The target was a DUF2116 family Zn-ribbon domain-containing protein from Flavihumibacter.

Target sequence: METDKRYCLWCNALLKGRIDKKFCDDSCRNAFNNRRTGDEYNQVRNINHALVRNRRILATTLASGEDSKKVSREILLEQGFQFKYFTQYLSNDPLGPLCFCYDYGYIPLPDEYYLVVRKK

Starting antibody Fv, numbered sequentially along each chain: VH: QVQLVQSGAEVKKPGASVKVSCKASGYSFTDGYMHWVRQAPGQGLEWMGRIDLKDGETKYAPRLQDRVTMTRDTSTSTVYMELSSLRSEDTAVYYCARQENIQGYVIEEGLYWGQGTTVTVSS VL: DVVMTQSPLSLPVTLGQPASISCKSSQSLLNSNGSYNLNWFQQRPGQSPRRLIYKGSIRVSGVPDRFSGSGSGTDFTLKISRVEAEDVGVYYCMQDLEEPYTFGQGTRLEIK

Modelled complex:
């Protein structure tokens, strides 16, 4: 336990008074809570945007009416595809999981290719 | 890449049987179908049947169903097609053709052909 | 069985000129998912068949864009916009809607 020095979690000013005090006042507490809530919302929003973008890339890959299409990892990366963001996965040993971004999926193939599919 | 390597040419007499093998090399033998297609001299292609590589279920063309048997050996990644009671009209090149699937999804561009096996039926 | 009928059965073509091959099925090849179960194969002399077109119009990756497929229902066409010497061979349409799968008789393309 540090000796007597405690600091406000928002503004880092030296706290006076009770040992359980974490903020200078309600203004600092509200600012801390508002920033924390905003950061959580931004994380969710950024992941949602990545999922939507991934889905759009997969849908565009099949836009000429194909039910499936083989595409290189490099082409997907060039379009901004983020392989770590998906809504569902199924195990697919030994090549890695079959992943879905909602109603479209990507299945690893040899030589850094993927099969893009519509979910059944 | 998957390569399909078939057994060598065969010369048989009428009434005999022939067993043609088709071995997958390279990538692992997994899900999908192995089809057999034959081509008599000067004629077109005839689908003979297929075998499900996962469970061994077969379907044969009705013209051949009483004479054809397809089996697989998963330990060697090999499929066999046996045609019995051979006739001169069974003289043909016999092809295996593999359609790859992953998790029940067809890999549309994952169709591979063996090099063909010539079977000659003559007395 | 679904009968597949090709025309012409022999197709002599001058280099650089277009070629067109017709395929007609005895019943519709429309799948319940809205696609057509019609494939085009090429067999060069002494080689195994290779698929050029699937689902009536979708070109297999690596197949030159001078090859195109079209059609619907029972009537399908393979076109080669400018025939090259390497295109010599026999072309087959094939239906995979119903077992037994069936092929057309083949169209032999030759350079005259």
């Amino acid at each position: 336990m540090e000796t007597d020095k405690r600091y406000c979690l928002w503004c880092n000013a030296l706290l006076k008074g009770r040992i359980d005090k974490k903020f200078c006042d309600d203004s600092c507490r509200n600012a801390f809570n508002n920033r924390r809530t905003g950061d959580e919302y931004n994380q969710v929003r950024n992941i949602n945007h990545a999922l939507v973008r991934n889905r759009r890339i997969l849908a565009t890959t099949l836009a000429s009416g194909e039910d499936s299409k083989k595409v290189s990892r490099e082409i997907l990366l060039e379009q901004g595809f983020q392989f770590k963001y998906f809504t569902q996965y199924l195990s697919n040993d030994p090549l890695g999981p079959l992943c879905f971004c909602y109603d479209y999926g990507y299945i690893p193939l040899p030589d850094e290719y993927y099969l893009v599919v519509r979910k059944k | 890449q998957v390569q399909l390597v078939q057994s060598g040419a065969e010369v048989k007499k009428p009434g005999a049987s022939v067993k043609v093998s088709c071995k997958a090399s390279g990538y692992s033998f997994t899900d999908g179908y192995m089809h057999w297609v034959r081509q008599a001299p000067g004629q077109g292609l005839e689908w003979m049947g297929r075998i499900d590589l996962k469970d061994g279920e077969t379907k044969y063309a009705p013209r051949l169903q009483d004479r054809v048997t397809m089996t697989r050996d998963t330990s060697t990644s090999t499929v066999y097609m046996e045609l019995s009671s051979l006739r001169s009209e069974d003289t043909a090149v016999y092809y295996c053709a593999r359609q790859e699937n992953i998790q029940g999804y067809v890999i549309e561009e994952g169709l591979y052909w063996g090099q063909g096996t010539t079977v000659t039926v003559s007395s | 069985d679904v009968v597949m009928t090709q025309s012409p059965l022999s197709l002599p073509v001058t280099l650089g000129q277009p070629a067109s091959i017709s395929c007609k099925s005895s019943q519709s090849l429309l799948n319940s998912n809205g696609s057509y179960n019609l494939n085009w194969f090429q067999q060069r002399p002494g080689q195994s068949p290779r698929r050029l077109i699937y689902k009536g119009s979708i070109r297999v990756s690596g197949v030159p864009d001078r090859f195109s497929g079209s059609g619907s229902g029972t009537d399908f066409t393979l076109k080669i916009s400018r025939v090259e010497a390497e295109d010599v061979g026999v072309y087959y349409c094939m239906q995979d809607l119903e077992e037994p799968y069936t092929f057309g008789q083949g169209t032999r393309l030759e350079i005259k």

Every structure and every verdict on binding here came from prediction, not measurement.

The first step, VH I102V in CDR-H3, was favored by the calculation. Valine is one carbon smaller than isoleucine, yet it still rested against Ile107 in a target strand. Next door, VH Gln103 exchanged a hydrogen bond to the backbone of target Ser91 for packing against target Asp93. These modest changes did not clearly explain the gain. The variant became the baseline.

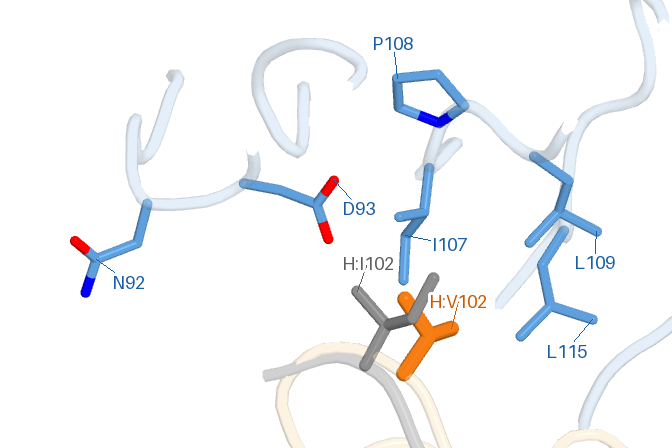
VH I102V near target Asp93 and Ile107, with the old side chain gray, the new one orange and target residues blue. These views use one predicted model apiece and draw its polar contacts as dashes; some don't hold up in repeat predictions, and the text doesn't count them.

VH V102F/I107M with VL I58Q made a far poorer predicted binder. The original residues had touched target Ile107, Leu115 and Glu66, respectively, but the variant could not be placed reliably. Phenylalanine may have crowded the strand surface, although no mutation could be singled out.

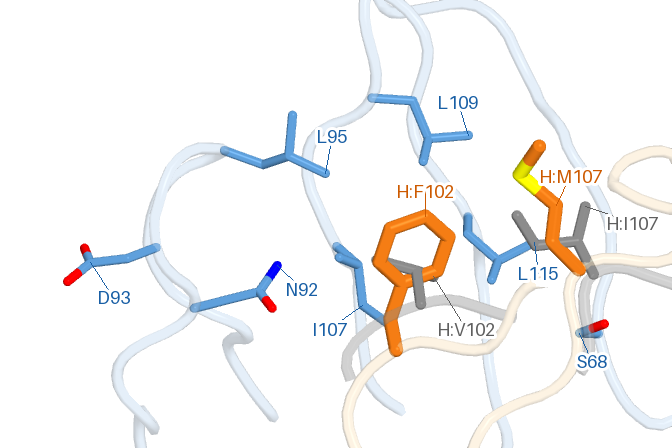
VH V102F/I107M near target Ile107, Leu109 and Leu115.

The next step combined VH V106W with VL K55Y/I58Q and underperformed in silico. VH Trp106 kept the hydrogen bond to target Ser68, which used its backbone. In CDR-L2, VL Tyr55 lacked the charge for lysine's salt bridge to target Asp67, and VL Gln58 only grazed target Glu66. A weaker hold on this acidic loop was a plausible cause.

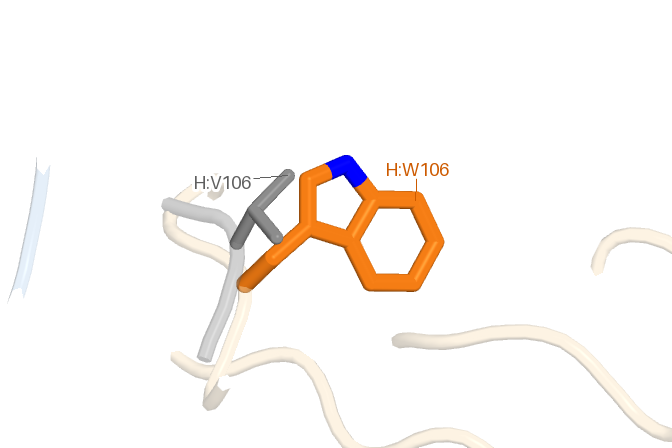
VH V106W, with no target residue near enough to be drawn.

VH Q103Y with VL N33R/G56A gave a better predicted binder. Where glutamine had packed only against target Asp93, tyrosine lay against target Leu90, Asn92, Asp93, Pro97, Leu98 and Ile107, and hydrogen-bonded to the target backbone at Leu90, Asn92, Asp93 and Gly96. A ring with a polar tip suits such a mixture of hydrophobic side chains and accessible backbone.

In CDR-L1, where asparagine had made no lasting contact, VL Arg33 took over the salt bridge to target Asp67 from VL Lys55, though it also approached the like charge of target Arg118. VL residue 56 remained unengaged. Tyrosine seemed the likeliest contributor, but this step did not isolate it. All three mutations entered the baseline.

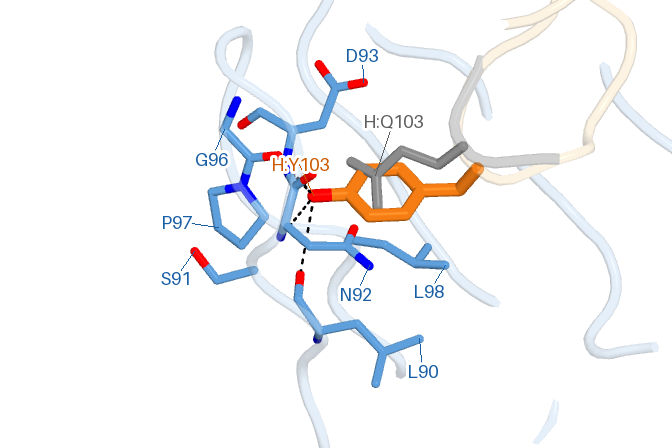
VH Q103Y beside target Leu90, Asn92, Asp93 and Leu98.

VH E100F was strongly disfavored by the calculation. The glutamate had no stable partner on the target, whereas phenylalanine met target Pro94, and the pose shifted. VH Val2 and Tyr27 also reached that proline, but VH Tyr103 lost its hydrogen bonds to the backbone of target Leu90 and Asn92. The new packing apparently came at the expense of a better arrangement.

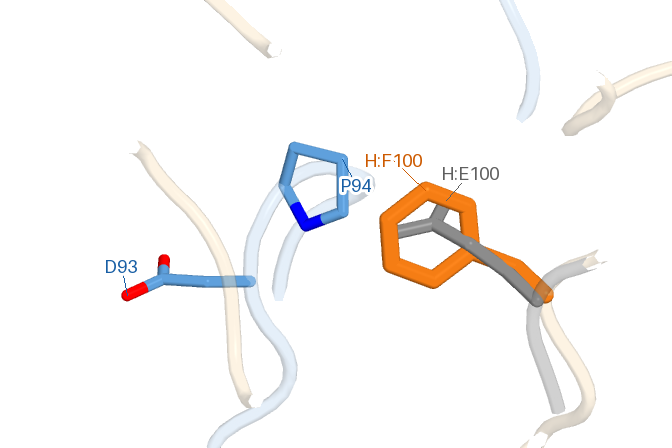
VH E100F near target Asp93 and Pro94, with the old binder overlaid on the new pose.

VH Y105W/E109W with VL R33H was predicted to be very harmful. In the baseline, VH Tyr105 had lain against target Val117 and Lys120 and bonded to the latter's backbone, VH Glu109 had brushed target Lys70, and VL Arg33 had paired with target Asp67. No dependable pose emerged, so the effects of two bulky tryptophans and a lost positive charge could not be separated.

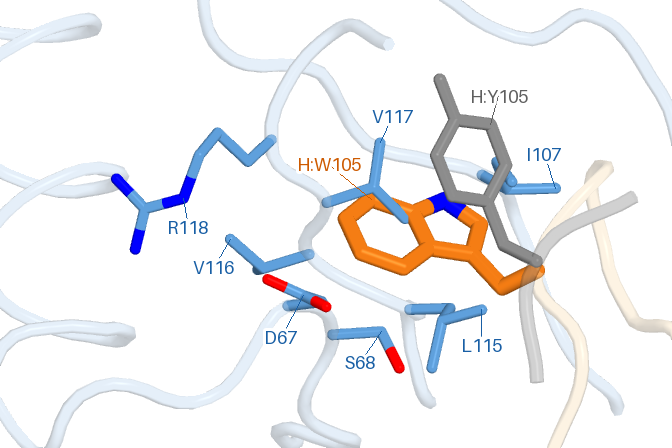
VH Y105W overlaid on the baseline pose, near target Val117 and Arg118.

VH Q99L/V102I/Y103F underperformed badly in silico. VH residue 99 made no persistent contact in either form, and VH Ile102 added one with target Leu95. VH Phe103, however, made none of tyrosine's hydrogen bonds and touched only target Ser91, Asn92 and Leu98. This suggested that the hydroxyl helped seat the ring, although the step also reversed the favorable mutation at VH position 102.

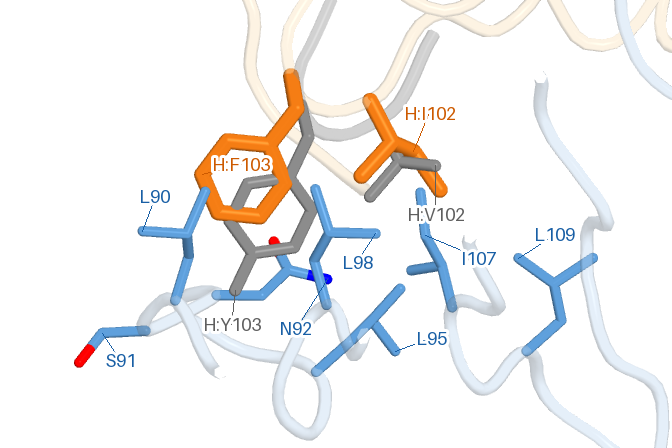
VH V102I/Y103F near target Asn92, Leu95, Leu98 and Ile107.

VH D31N/G32A/N101T outperformed the baseline in silico. None of these positions had engaged the target steadily, and afterward only VH Asn31, in CDR-H1, did so, through a hydrogen bond to target Asp93. A neutral amide can donate a hydrogen bond to a carboxylate that aspartate would repel, which may explain the gain, though the other mutations could have influenced loop shape. Elsewhere, VL Ser35 bonded to the backbone of target Gly65, and VL Arg33 stopped packing against target Asp67. All three mutations were carried forward.

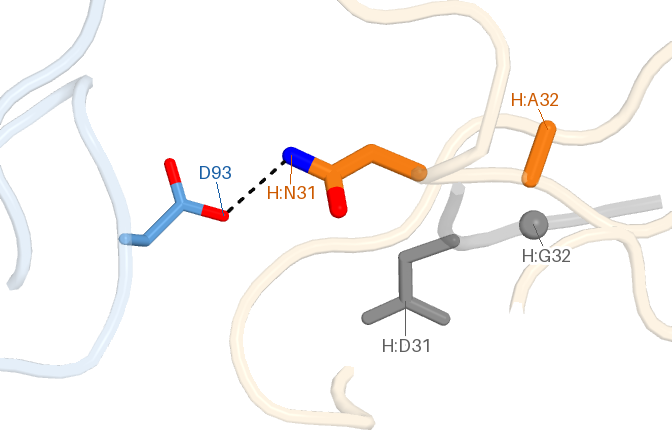
VH D31N/G32A beside target Asp93.

VH Y103R yielded a much poorer predicted binder. Arginine still found target backbone, at Leu90, Ser91 and Gly96, but gave up the ring's packing against target Leu90, Asn92 and Pro97. The hydrogen bonds from VH Asn31 to target Asp93 and from VH Tyr105 to the backbone of target Arg118 also disappeared. Hydrogen bonding without the ring therefore seemed insufficient.

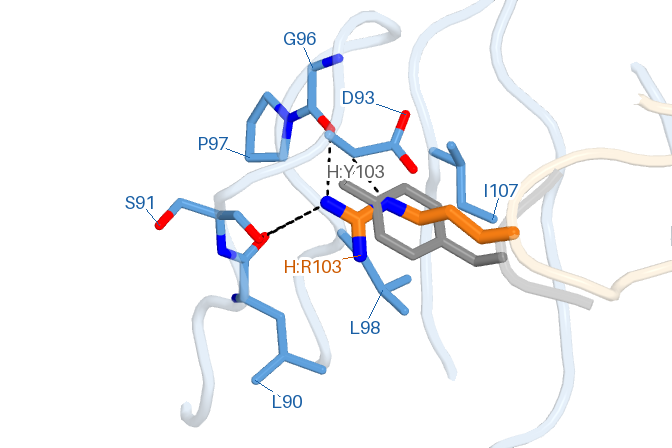
VH Y103R among target Leu90, Ser91, Asp93 and Gly96.

VH I107Y was heavily disfavored by the calculation. Tyrosine kept isoleucine's contact with target Leu115 and added target Leu109, while VH Glu109 gained a salt bridge to target Lys70. The contacts did not explain the result, and counting them would have been misleading.

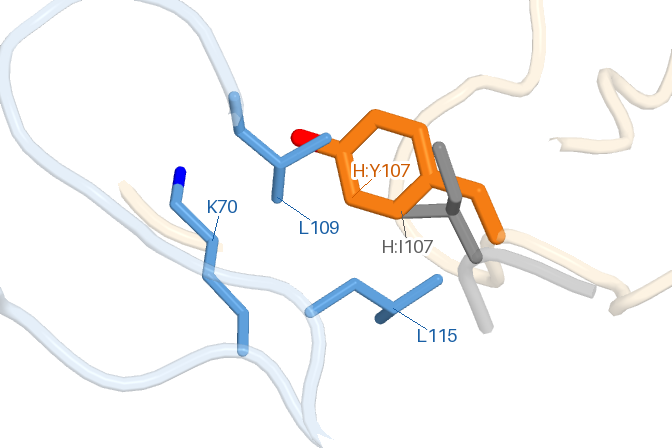
VH I107Y near target Lys70, Leu109 and Leu115.

With VH Y103W/G104S/Y105L, the design underperformed by a wide margin in silico. The step replaced both hydrogen-bonding tyrosines and the intervening glycine, whose backbone had bonded to target Lys120. The model found no trustworthy placement, perhaps because this stretch of CDR-H3 had changed in both shape and flexibility.

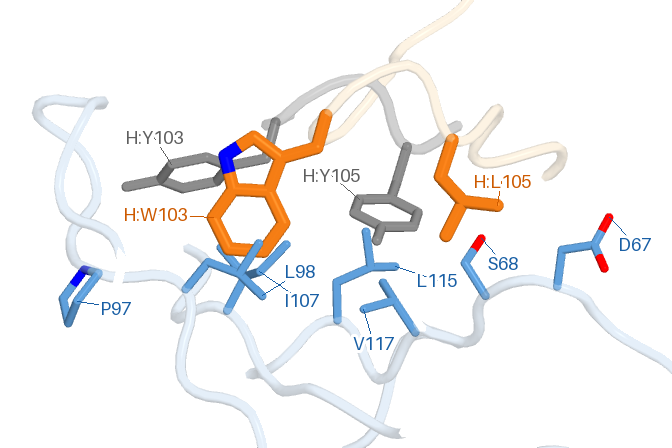
VH Y103W/Y105L overlaid on the baseline pose, near target Pro97, Leu98 and Val117.

VH Y105L with VL R33W/S35T was predicted to be severely harmful. Leucine lacked the ring and hydroxyl of VH Tyr105, which had engaged target Val117, Arg118 and Lys120. VL Arg33 and Ser35 had contacted target Arg118 and Gly65, respectively. The new pose was too uncertain to interpret, so loss of the tyrosine remained only a suspected cause.

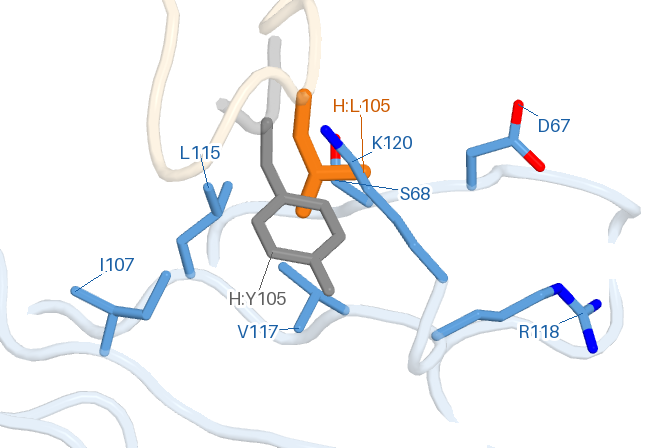
VH Y105L overlaid on the baseline pose, near target Val117, Arg118 and Lys120.

VH V102I/Y103F/Y105F produced a far poorer predicted binder. Both phenylalanines preserved most or all of the tyrosines' packing, and VH Ile102 added target Leu95. Missing were the hydrogen bonds to the target backbone at Asn92, Asp93, Gly96, Arg118 and Lys120. Rings alone thus appeared inadequate, although neither hydroxyl was tested separately.

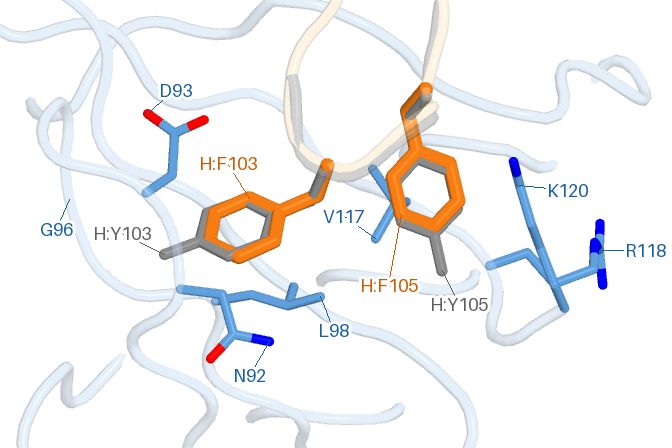
VH Y103F/Y105F near target Asn92, Asp93, Gly96, Arg118 and Lys120.

VH Y103L was sharply disfavored by the calculation. Leucine reached only target Asn92 and Leu98 and made no hydrogen bonds. As with arginine, VH Asn31 and Tyr105 lost their bonds to target Asp93 and Arg118, suggesting that VH Tyr103 also helped position its neighbors. A restored salt bridge between VL Lys55 and target Asp67 did not compensate.

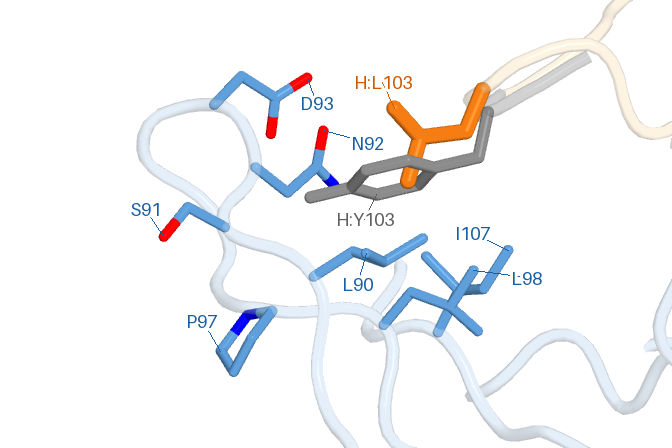
VH Y103L near target Asn92, Pro97 and Leu98.

VH N31H/Y103I with VL S35L greatly underperformed in silico. Isoleucine, like leucine, touched just target Asn92 and Leu98. VH His31 lost the bond to target Asp93, and VL Leu35 leaned on target Gly65 without bonding to its backbone. Each mutation removed hydrogen bonding, so each may have contributed.

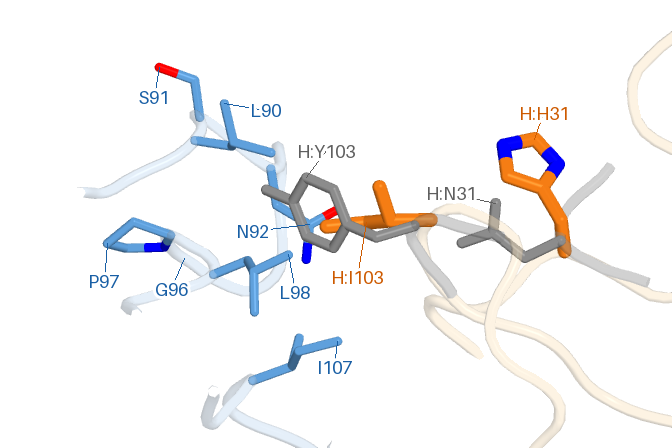
VH N31H/Y103I with target Asn92, Gly96 and Leu98.

VH Y103P/Y105S with VL I58L was predicted to be highly harmful. Both tyrosines gave way to small residues, one of them a backbone-constraining proline, and the side chain facing target Glu66 changed shape. No credible pose was obtained, plausibly because CDR-H3 had lost both aromatic anchors.

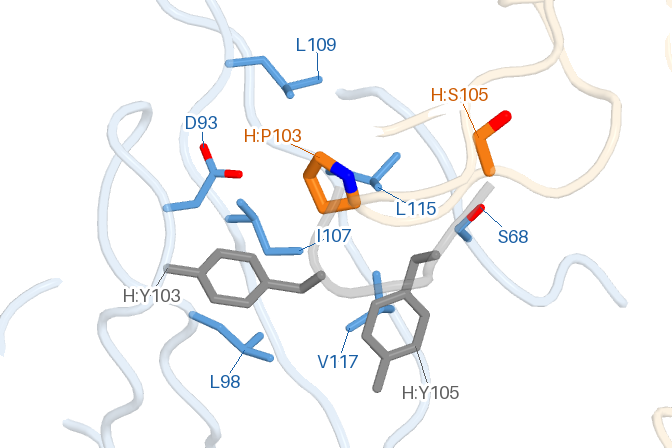
VH Y103P/Y105S overlaid on the baseline pose, near target Asp93, Leu98 and Val117.

The best design overall was the baseline from the eighth step, carrying VH D31N/G32A/N101T/I102V/Q103Y and VL N33R/G56A. It was a far better predicted binder than the start, with a moderately confident modelled interface.

Final design: VH: QVQLVQSGAEVKKPGASVKVSCKASGYSFTNAYMHWVRQAPGQGLEWMGRIDLKDGETKYAPRLQDRVTMTRDTSTSTVYMELSSLRSEDTAVYYCARQETVYGYVIEEGLYWGQGTTVTVSS VL: DVVMTQSPLSLPVTLGQPASISCKSSQSLLNSRGSYNLNWFQQRPGQSPRRLIYKASIRVSGVPDRFSGSGSGTDFTLKISRVEAEDVGVYYCMQDLEEPYTFGQGTRLEIK

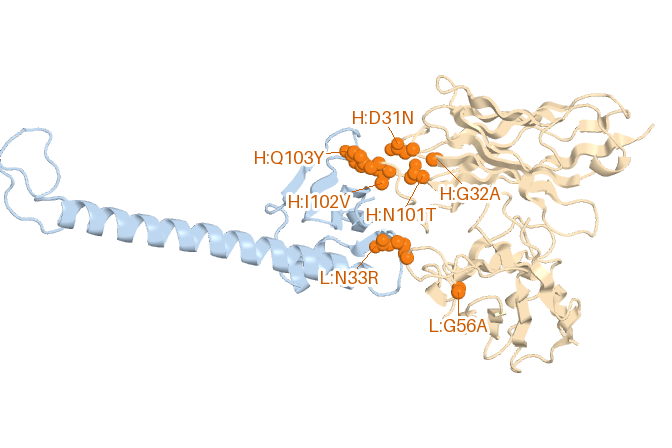
The final complex, with the target pale blue, the binder pale orange and side chains differing from the start as orange spheres.

Against this target, the predictions favored an interface carried by CDR-H3, with tyrosines that both packed and hydrogen-bonded to target backbone: VH Tyr103 along target Leu90 to Leu98, and VH Tyr105 at target Val117 to Lys120. Around them, the preferred design placed compact aliphatic residues on the strands, VH Val102 against target Ile107 and VH Ile107 against target Leu115, and kept the backbone bonds of VH Gly104 and Val106. At the edges it used small polar side chains, VH Asn31 for target Asp93 and VL Ser35 for target Gly65, with VL Ile58 against target Glu66 and VL Arg33 against target Arg118, though none of these four was tested alone.

The predictions disfavored every variant that replaced either tyrosine, with direct evidence at VH position 103 and only combined mutations at 105. They also argued against the aromatic residues tried at VH positions 100 and 107, even though these added contacts.